Target, a TfoX N-terminal domain-containing protein from Gemmatimonadota: MALAHRRNDAYQVVRAAILAMPLVTTKRMFGADAFFTGNRMFAFLFDEAIVLKLPETERQDVLDTRQAKPFLTPDQSAFGRWVETPILGSEAASRSIRLAAAAHALARSPQHDGPRKRRRLSRRRAVAVE

Starting minibinder, 71 residues: EKEELRRALEKEIRRIKLIVEIKYNEYKEENGGDEEHKEEFMKRLIKKFVKYLLILLKKFAKKIKKELKEQ

This is the structural model for those sequences.
């Protein structure tokens, strides 16, 4: 995959692969292409890297194997579950697409522990779920 | 050299803006678009943005000072 070794080509390959995933929208912001599903941001392409919000198990794996590094705030703290990995090169592009699929799956999963959290219009009317 | 430093600074500012945007998106997701405490959240977010900018500016001021000494 010689095209994945070029800066522009790798960026477009990864971008196209993410946009092909179900229910994905994109918005250009601050020089990055951000990707959303169900109004949940799960990834963005910035410069020569992709930044992704991963499930904790996958996050631990890619950090332990040094396939990615934590996405750092300016004070050098890890920013939640977000990780950063380069996209240049065919191996890096393929890894980035695989990790983006994991981030997409996380963003599509339901995040609720009961109807009470889904009924945020009134916390005082919460009904016990059993 | 000057152009490289300017581009690096601009890229780091955009990175901070992206961090802020992610925090805002996650707030909306976790609170279901709840407007009740939005003002308090936005004040904290702005404080964090300013903190990050100050850290960045200190870093770049050190880089400029180092380059002047090496000339």
């Amino acid at each position: 995959m010689a095209l994945a070794h070029r800066r522009n080509d790798a960026y477009q390959v990864v971008r196209a692969a993410i946009l092909a995933m179900p229910l994905v929208t994109t918005k250009r912001m601050f020089g990055a292409d951000a990707f959303f599903t169900g109004n949940r941001m799960f990834a963005f392409l910035f410069d020569e890297a992709i930044v992704l919000k991963l499930p904790e198990t996958e996050r631990q794996d890619v950090l332990d194997t040094r396939q990615a590094k934590p996405f750092l705030t300016p004070d050098q703290s890890a920013f939640g579950r977000w990780v950063e990995t380069p996209i240049l090169g065919s191996e890096a592009a393929s890894r980035s697409i695989r990790l983006a699929a994991a981030a997409h799956a996380l963003a599509r999963s339901p995040q609720h522990d009961g109807p009470r959290k889904r009924r945020r219009l009134s916390r005082r009317r919460a009904v016990a779920v059993e | 050299e000057k152009e490289e430093l300017r581009r690096a600074l601009e890229k780091e500012i955009r990175r901070i803006k992206l961090i802020v945007e992610i925090k805002y998106n996650e707030y909306k997701e976790e609170n279901g678009g709840d407007e009740e405490h939005k003002e308090e959240f936005m004040k904290r977010l702005i404080k964090k943005f300013v903190k990050y900018l100050l850290i960045l500016l200190k870093k770049f001021a050190k880089k400029i000072k180092k380059e002047l000494k090496e000339q």

The site spans several strands of the target and their neighboring loops. The binder's first helix lies across a hydrophobic surface that includes target M29, F30, M41, F44, F46, F71, F79 and W82, with salt bridges around its edge. The second helix meets the target loop from T73 to D75.

All structures and binding effects here are model predictions, and experiments might show otherwise. Every mutation is in the binder, and each mutant is compared with the parent sequence, the best design up to that point.

## Mutant 1: E26L

Binder E26 forms a salt bridge with target K53 and a hydrogen bond to W82. In a word, the prediction for E26L is worse, and by a wide margin. Leucine reaches target F79 but can make neither polar bond, and binder K11 loses its bridge to target D47. The carboxylate probably helps anchor the helix.

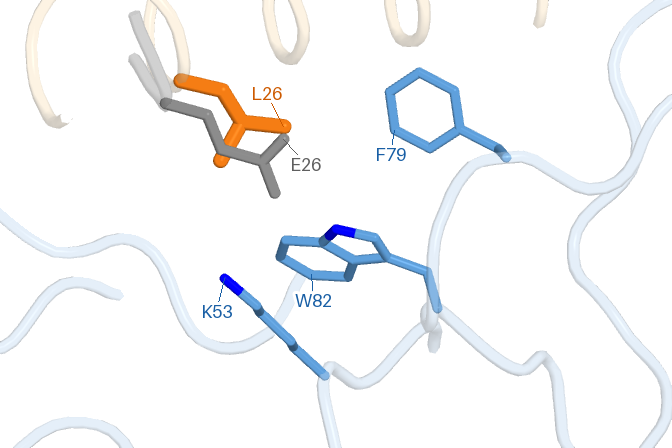
E26L beside target K53, F79 and W82, with the old side chain gray, the new one orange and target residues blue. These views use one predicted model apiece and draw its polar contacts as dashes; some don't hold up in repeat predictions, and the text doesn't count them.

## Mutant 2: E26L/E29V/Y52E

Here E26L is joined by mutations at E29, which pairs with target R40, and Y52, which rests against target T73 and P74. With all three, the complex is predicted to be much less stable. No reliable binding mode emerges. E26L is already costly alone, so the other two cannot be judged.

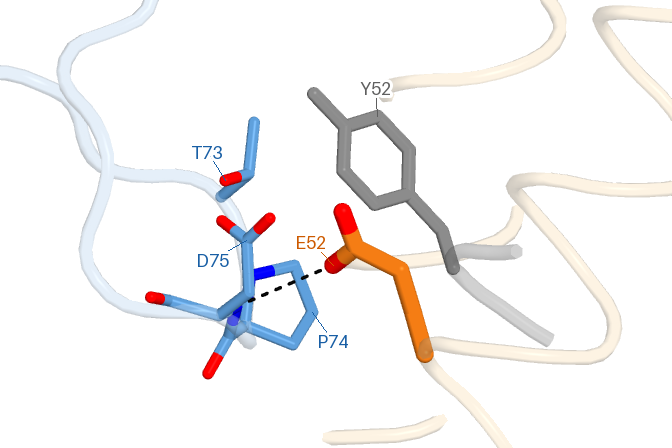
Y52E with target T73, P74 and D75.

## Mutant 3: N31K

Binder N31 has no lasting contact with the target. N31K is predicted to be neutral for binding. Lysine finds no steady partner either, which probably explains the indifference.

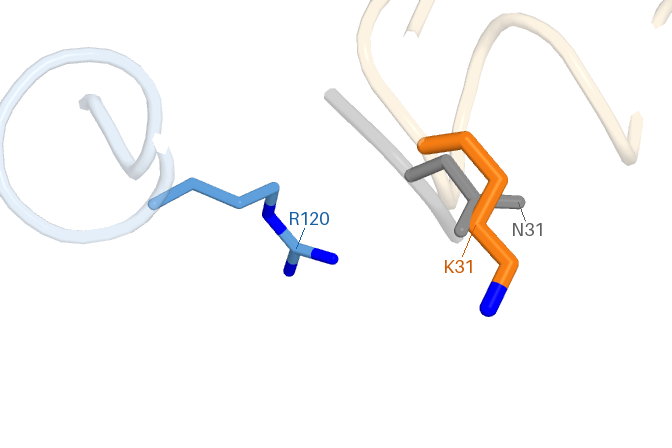
N31K with target R120.

## Mutant 4: R14E/I19T/I22Y

R14 lies against target F30 and F46, I19 against F71, T73 and F79, and I22 against M41, F44, F79 and W82. Predicted binding deteriorates sharply versus the parent sequence. The model cannot place this binder with confidence. Reversed charge, added polarity and extra bulk could each disturb the aromatic surface, but their effects are not separable.

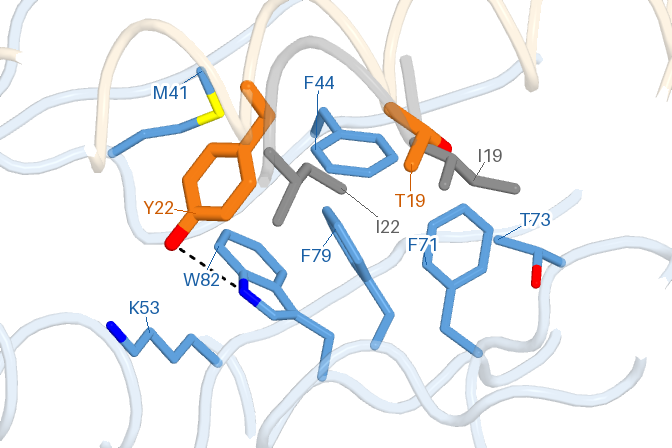
I22Y and I19T among target M41, F44, F71, T73, F79 and W82.

## Mutant 5: Y52L

The ring of Y52 covers target T73 and P74. The computed verdict on Y52L is far worse. Leucine keeps only the P74 contact, suggesting that this loop suits a broad ring that spans both residues.

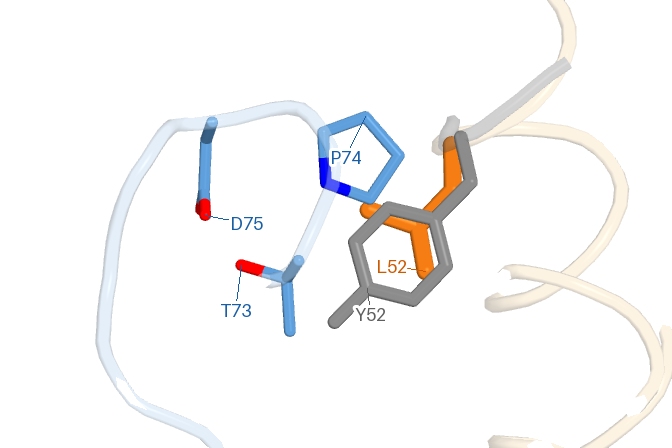
Y52L with target T73, P74 and D75.

## Mutant 6: K17P/I19V/K23L

K17 touches target F30, while I19 and K23 share target F79, with I19 also reaching F71 and T73. Should the binder acquire these mutations, the complex is expected to be far less stable. Its position on the target becomes uncertain. Proline in mid-helix is a plausible cause, since it breaks backbone hydrogen bonding, though it is not tested alone.

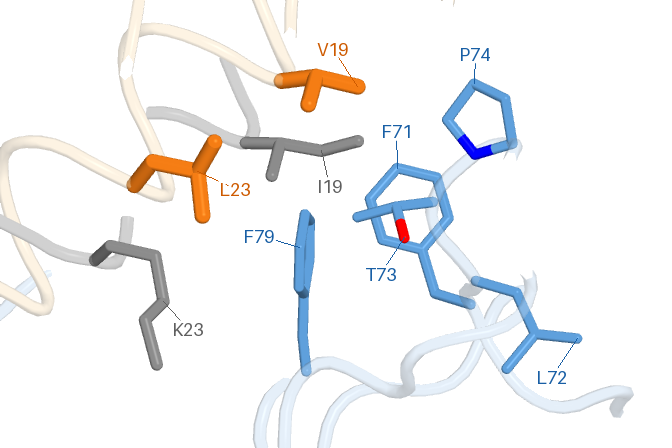
I19V and K23L near target F71, T73 and F79.

## Mutant 7: R15K/I19V/Y52G

R15 contacts target F71, hydrogen-bonds to the L72 backbone and pairs with E84; I19 and Y52 meet the same target loop. The combination is predicted to be strongly unfavorable for binding. No dependable pose is found, perhaps because three side chains holding one loop shrink together.

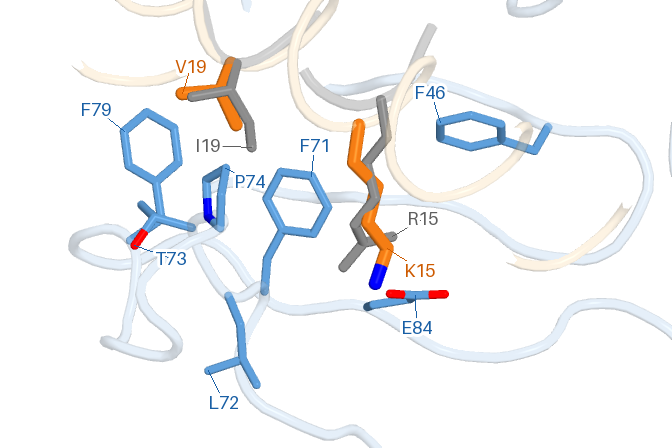
I19V and R15K near target F71, L72, F79 and E84.

## Mutant 8: K11Y/E21A/E29Y

K11 touches target F46 and pairs with D47, E21 lies against target M29, and E29 pairs with target R40. Modelled binding holds steady. Y11 hydrogen-bonds to target E84, Y29 meets N39, and A21 only grazes the surface. Binder E30 also gains a bridge to target K53. The new contacts may offset the two lost salt bridges.

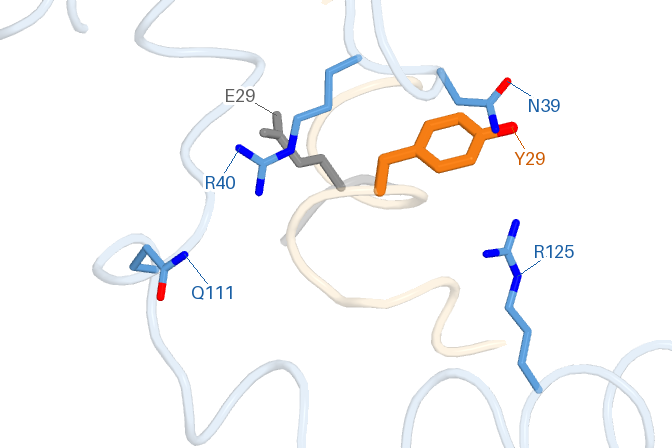
E29Y near target N39 and R40.

## Mutant 9: L18I/N25S/E29Q

L18 sits among target M29, F30, A32, F44 and F46. N25 hydrogen-bonds to the target backbone at N39 and M41, and E29 pairs with target R40. Summed up in a word, the predicted effect is neutral. I18 retains the three phenylalanines, S25 makes only faint contact, and Q29 still leans on R40. The original polar bonds at 25 and 29 appear dispensable in this setting.

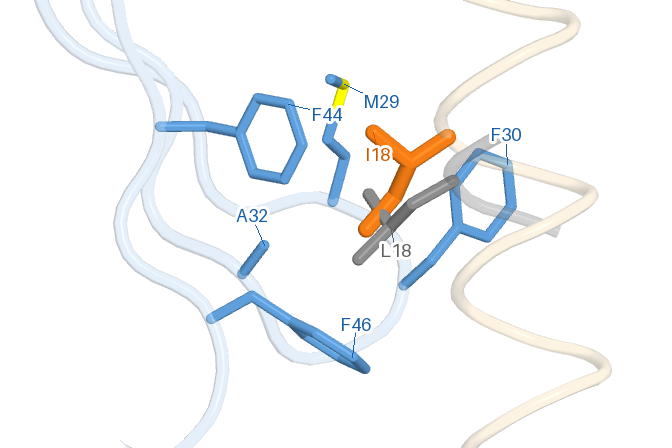
L18I with target M29, F30, A32, F44 and F46.

## Mutant 10: I22N/E29Q/D34Q

I22 nestles against target M41, F44, F79 and W82, while E29 and D34 pair with target R40 and R120. The mutated complex is computed to be much less stable. The binder shifts, N22 loses target F44, and both bridges disappear, as does that of binder K11. Since E29Q is tolerated in mutant 9, suspicion falls on a polar amide in the hydrophobic patch, although D34Q may contribute.

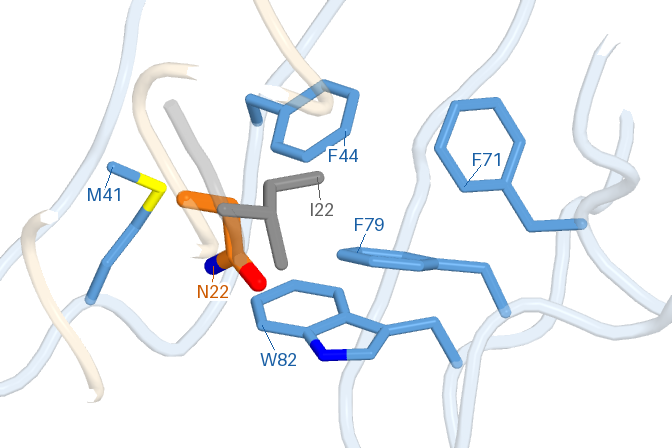
I22N among target M41, F44, F71, F79 and W82.

## Mutant 11: N31E

This mutant puts a negative charge at N31, which makes no steady target contact. N31E is neutral for predicted binding. Like lysine, glutamate stays unengaged, so charge here seems to matter little.

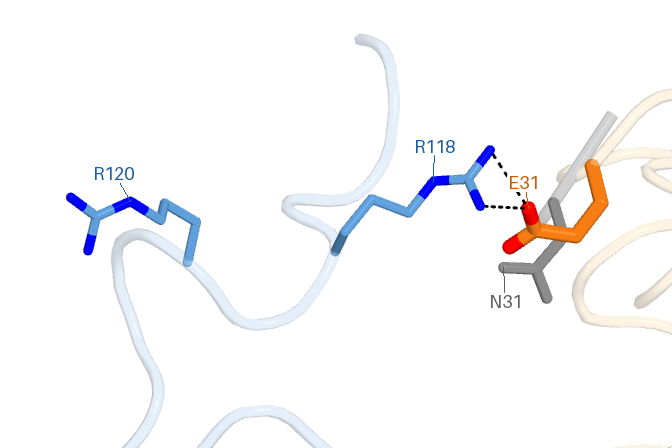
N31E with target R118 and R120.

## Mutant 12: K11I/L18D/N25T

K11 pairs with target D47, L18 occupies the phenylalanine-rich pocket, and N25 bonds to the target backbone. Binding is predicted to deteriorate. I11 loses contact, and T25 touches target F36 and M41. D18 hydrogen-bonds to the target backbone from F30 to A32 but gives up F44 and F46. Those bonds may not repay the cost of burying a charge, though the three mutations are confounded.

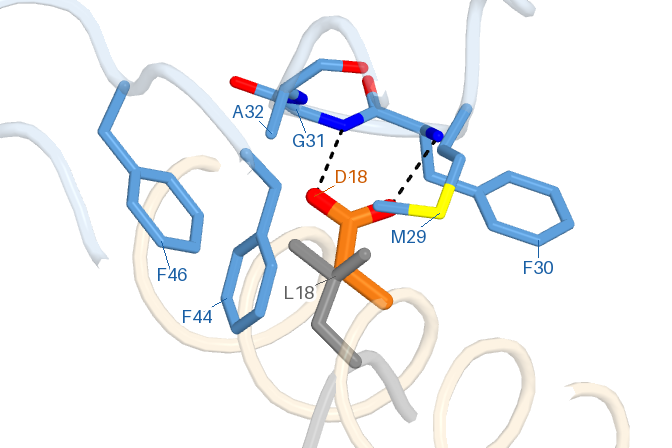
L18D with target M29, F30, G31, A32, F44 and F46.

## Mutant 13: L18F

L18, which touches target M29, F30, A32, F44 and F46, now changes alone. The one-word prediction for L18F is neutral. The ring keeps these partners and adds target M41, but binder N25 loses its backbone hydrogen bonds and its own M41 contact. Gain and loss may cancel.

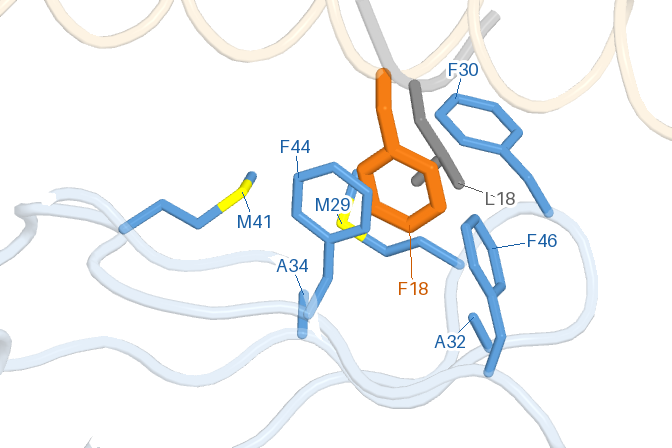
L18F with target M29, F30, A32, A34, M41, F44 and F46.

## Mutant 14: L18W

Tryptophan replaces the same leucine between target M29, F30, A32, F44 and F46. With L18W, the complex is expected to be more stable, and this mutant becomes the parent sequence. The indole trades target A32 for A34 and M41, while binder N25 keeps its hydrogen bonds. The larger ring probably fills the pocket more fully, outweighing a few contacts lost by its neighbors.

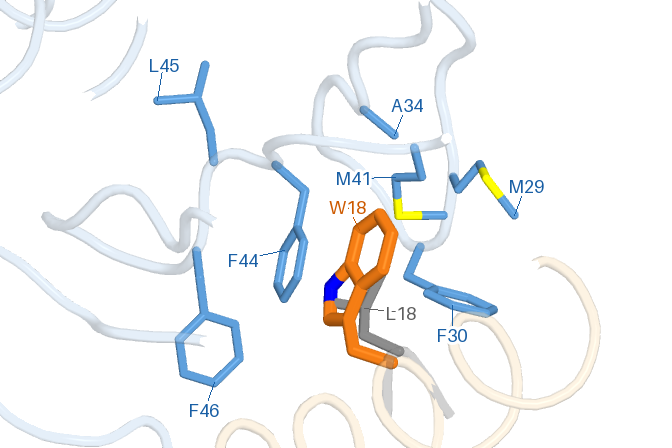
L18W with target M29, F30, A34, M41, F44 and F46.

## Mutant 15: I19K

I19 rests on target F71, T73 and F79. In the L18W background, I19K is highly unfavorable for predicted binding. Lysine keeps these neighbors and adds a hydrogen bond to the target L72 backbone, but the binder moves, and its K11 exchanges target D47 for E48. A charged side chain between aromatic rings likely seats the helix less well.

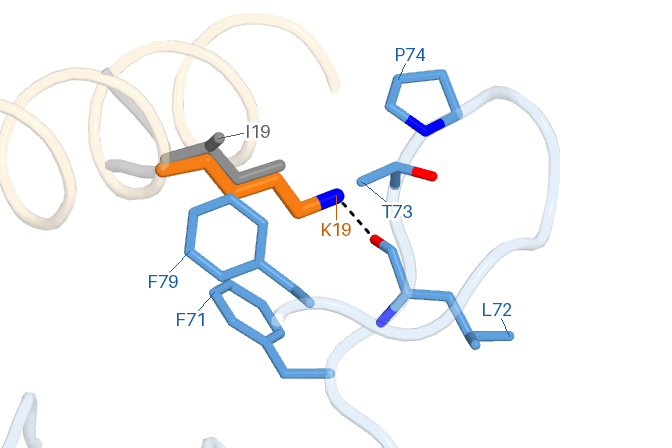
I19K near target F71, L72, T73 and F79, with the old binder laid onto the new pose.

## Mutant 16: R44Y

Binder R44, in the second helix, has no persistent target partner. Computed binding stays level with the parent sequence. Tyrosine also remains unengaged, so an aromatic ring seems to add nothing without a surface to meet.

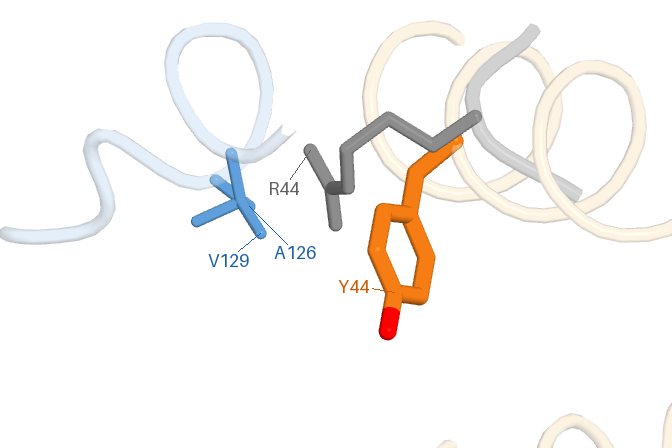
R44Y with target A126 and V129.

## Mutant 17: E4D/E29V/E30K

Of these binder residues, only E29 steadily contacts the target, through R40. The prediction, in a word, is better, and all three mutations enter the parent sequence. V29 lies against target N39 and R40, while D4 and K30 make no lasting contact. Binder N25 regains its side-chain contact with target M41, and K51 loses its bridge to target D75. The contacts do not clearly explain the gain, and no single mutation can be credited.

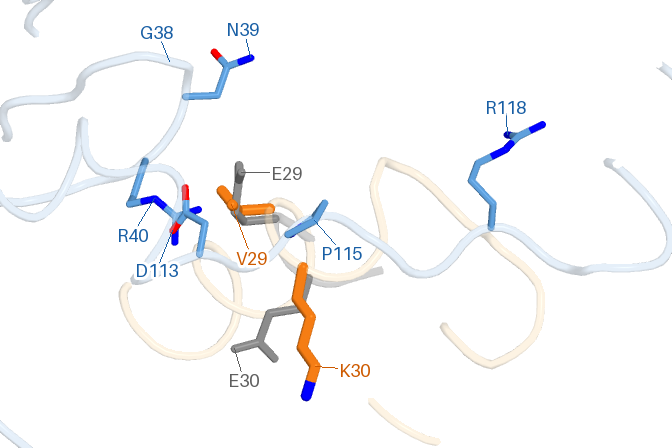
E29V and E30K near target N39, R40 and D113.

## Mutant 18: Y52S

Y52 still spans target T73 and P74. Once the binder carries Y52S, the modelled complex is less stable. Serine merely brushes P74, and binder I55 loses that proline too. As with leucine, reduced coverage of the loop is the likely cause, though it does not explain why leucine, in the earlier background, costs more.

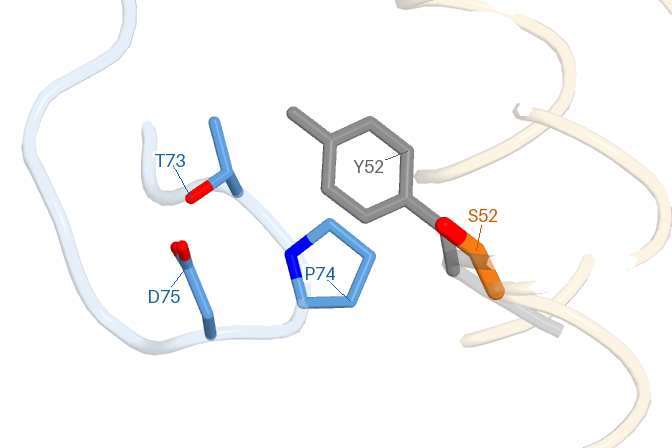
Y52S with target T73, P74 and D75.

## The resulting design

The best design is mutant 17, which carries E4D/L18W/E29V/E30K. It has a confidently modelled interface and is predicted to bind better than the starting sequence.

Final sequence: EKEDLRRALEKEIRRIKWIVEIKYNEYKVKNGGDEEHKEEFMKRLIKKFVKYLLILLKKFAKKIKKELKEQ

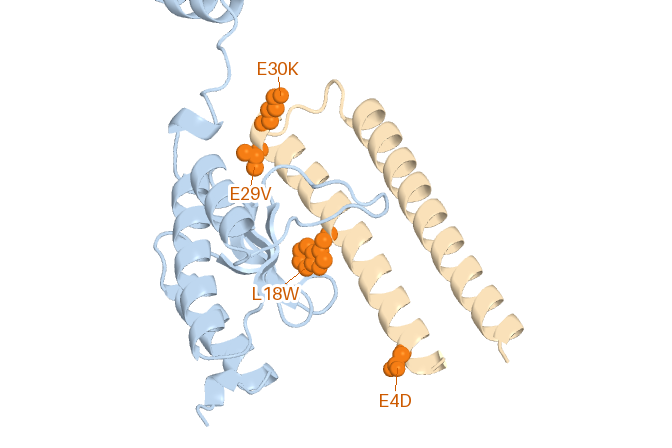
The whole final complex, with the target pale blue, the binder pale orange and side chains that differ from the start as orange spheres.

The predictions favor a hydrophobic center on the first helix. Binder position 18 does best with tryptophan against target F30, M41, F44 and F46. Isoleucine suits position 19 and, on evidence from combined mutations only, position 22. Beside this center, the predictions favor glutamate at 26 for target K53 and W82, and tyrosine at 52 over target T73 and P74. R15, paired with target E84, is worth retaining, though it is never changed alone.

Binder position 29 accepts several uncharged side chains, and 31 and 44 are indifferent to the substitutions tried. The changes to avoid, by these predictions, are removing the carboxylate at 26, shrinking 52, placing charged or polar groups at 18, 19 or 22, and probably introducing proline into the first helix.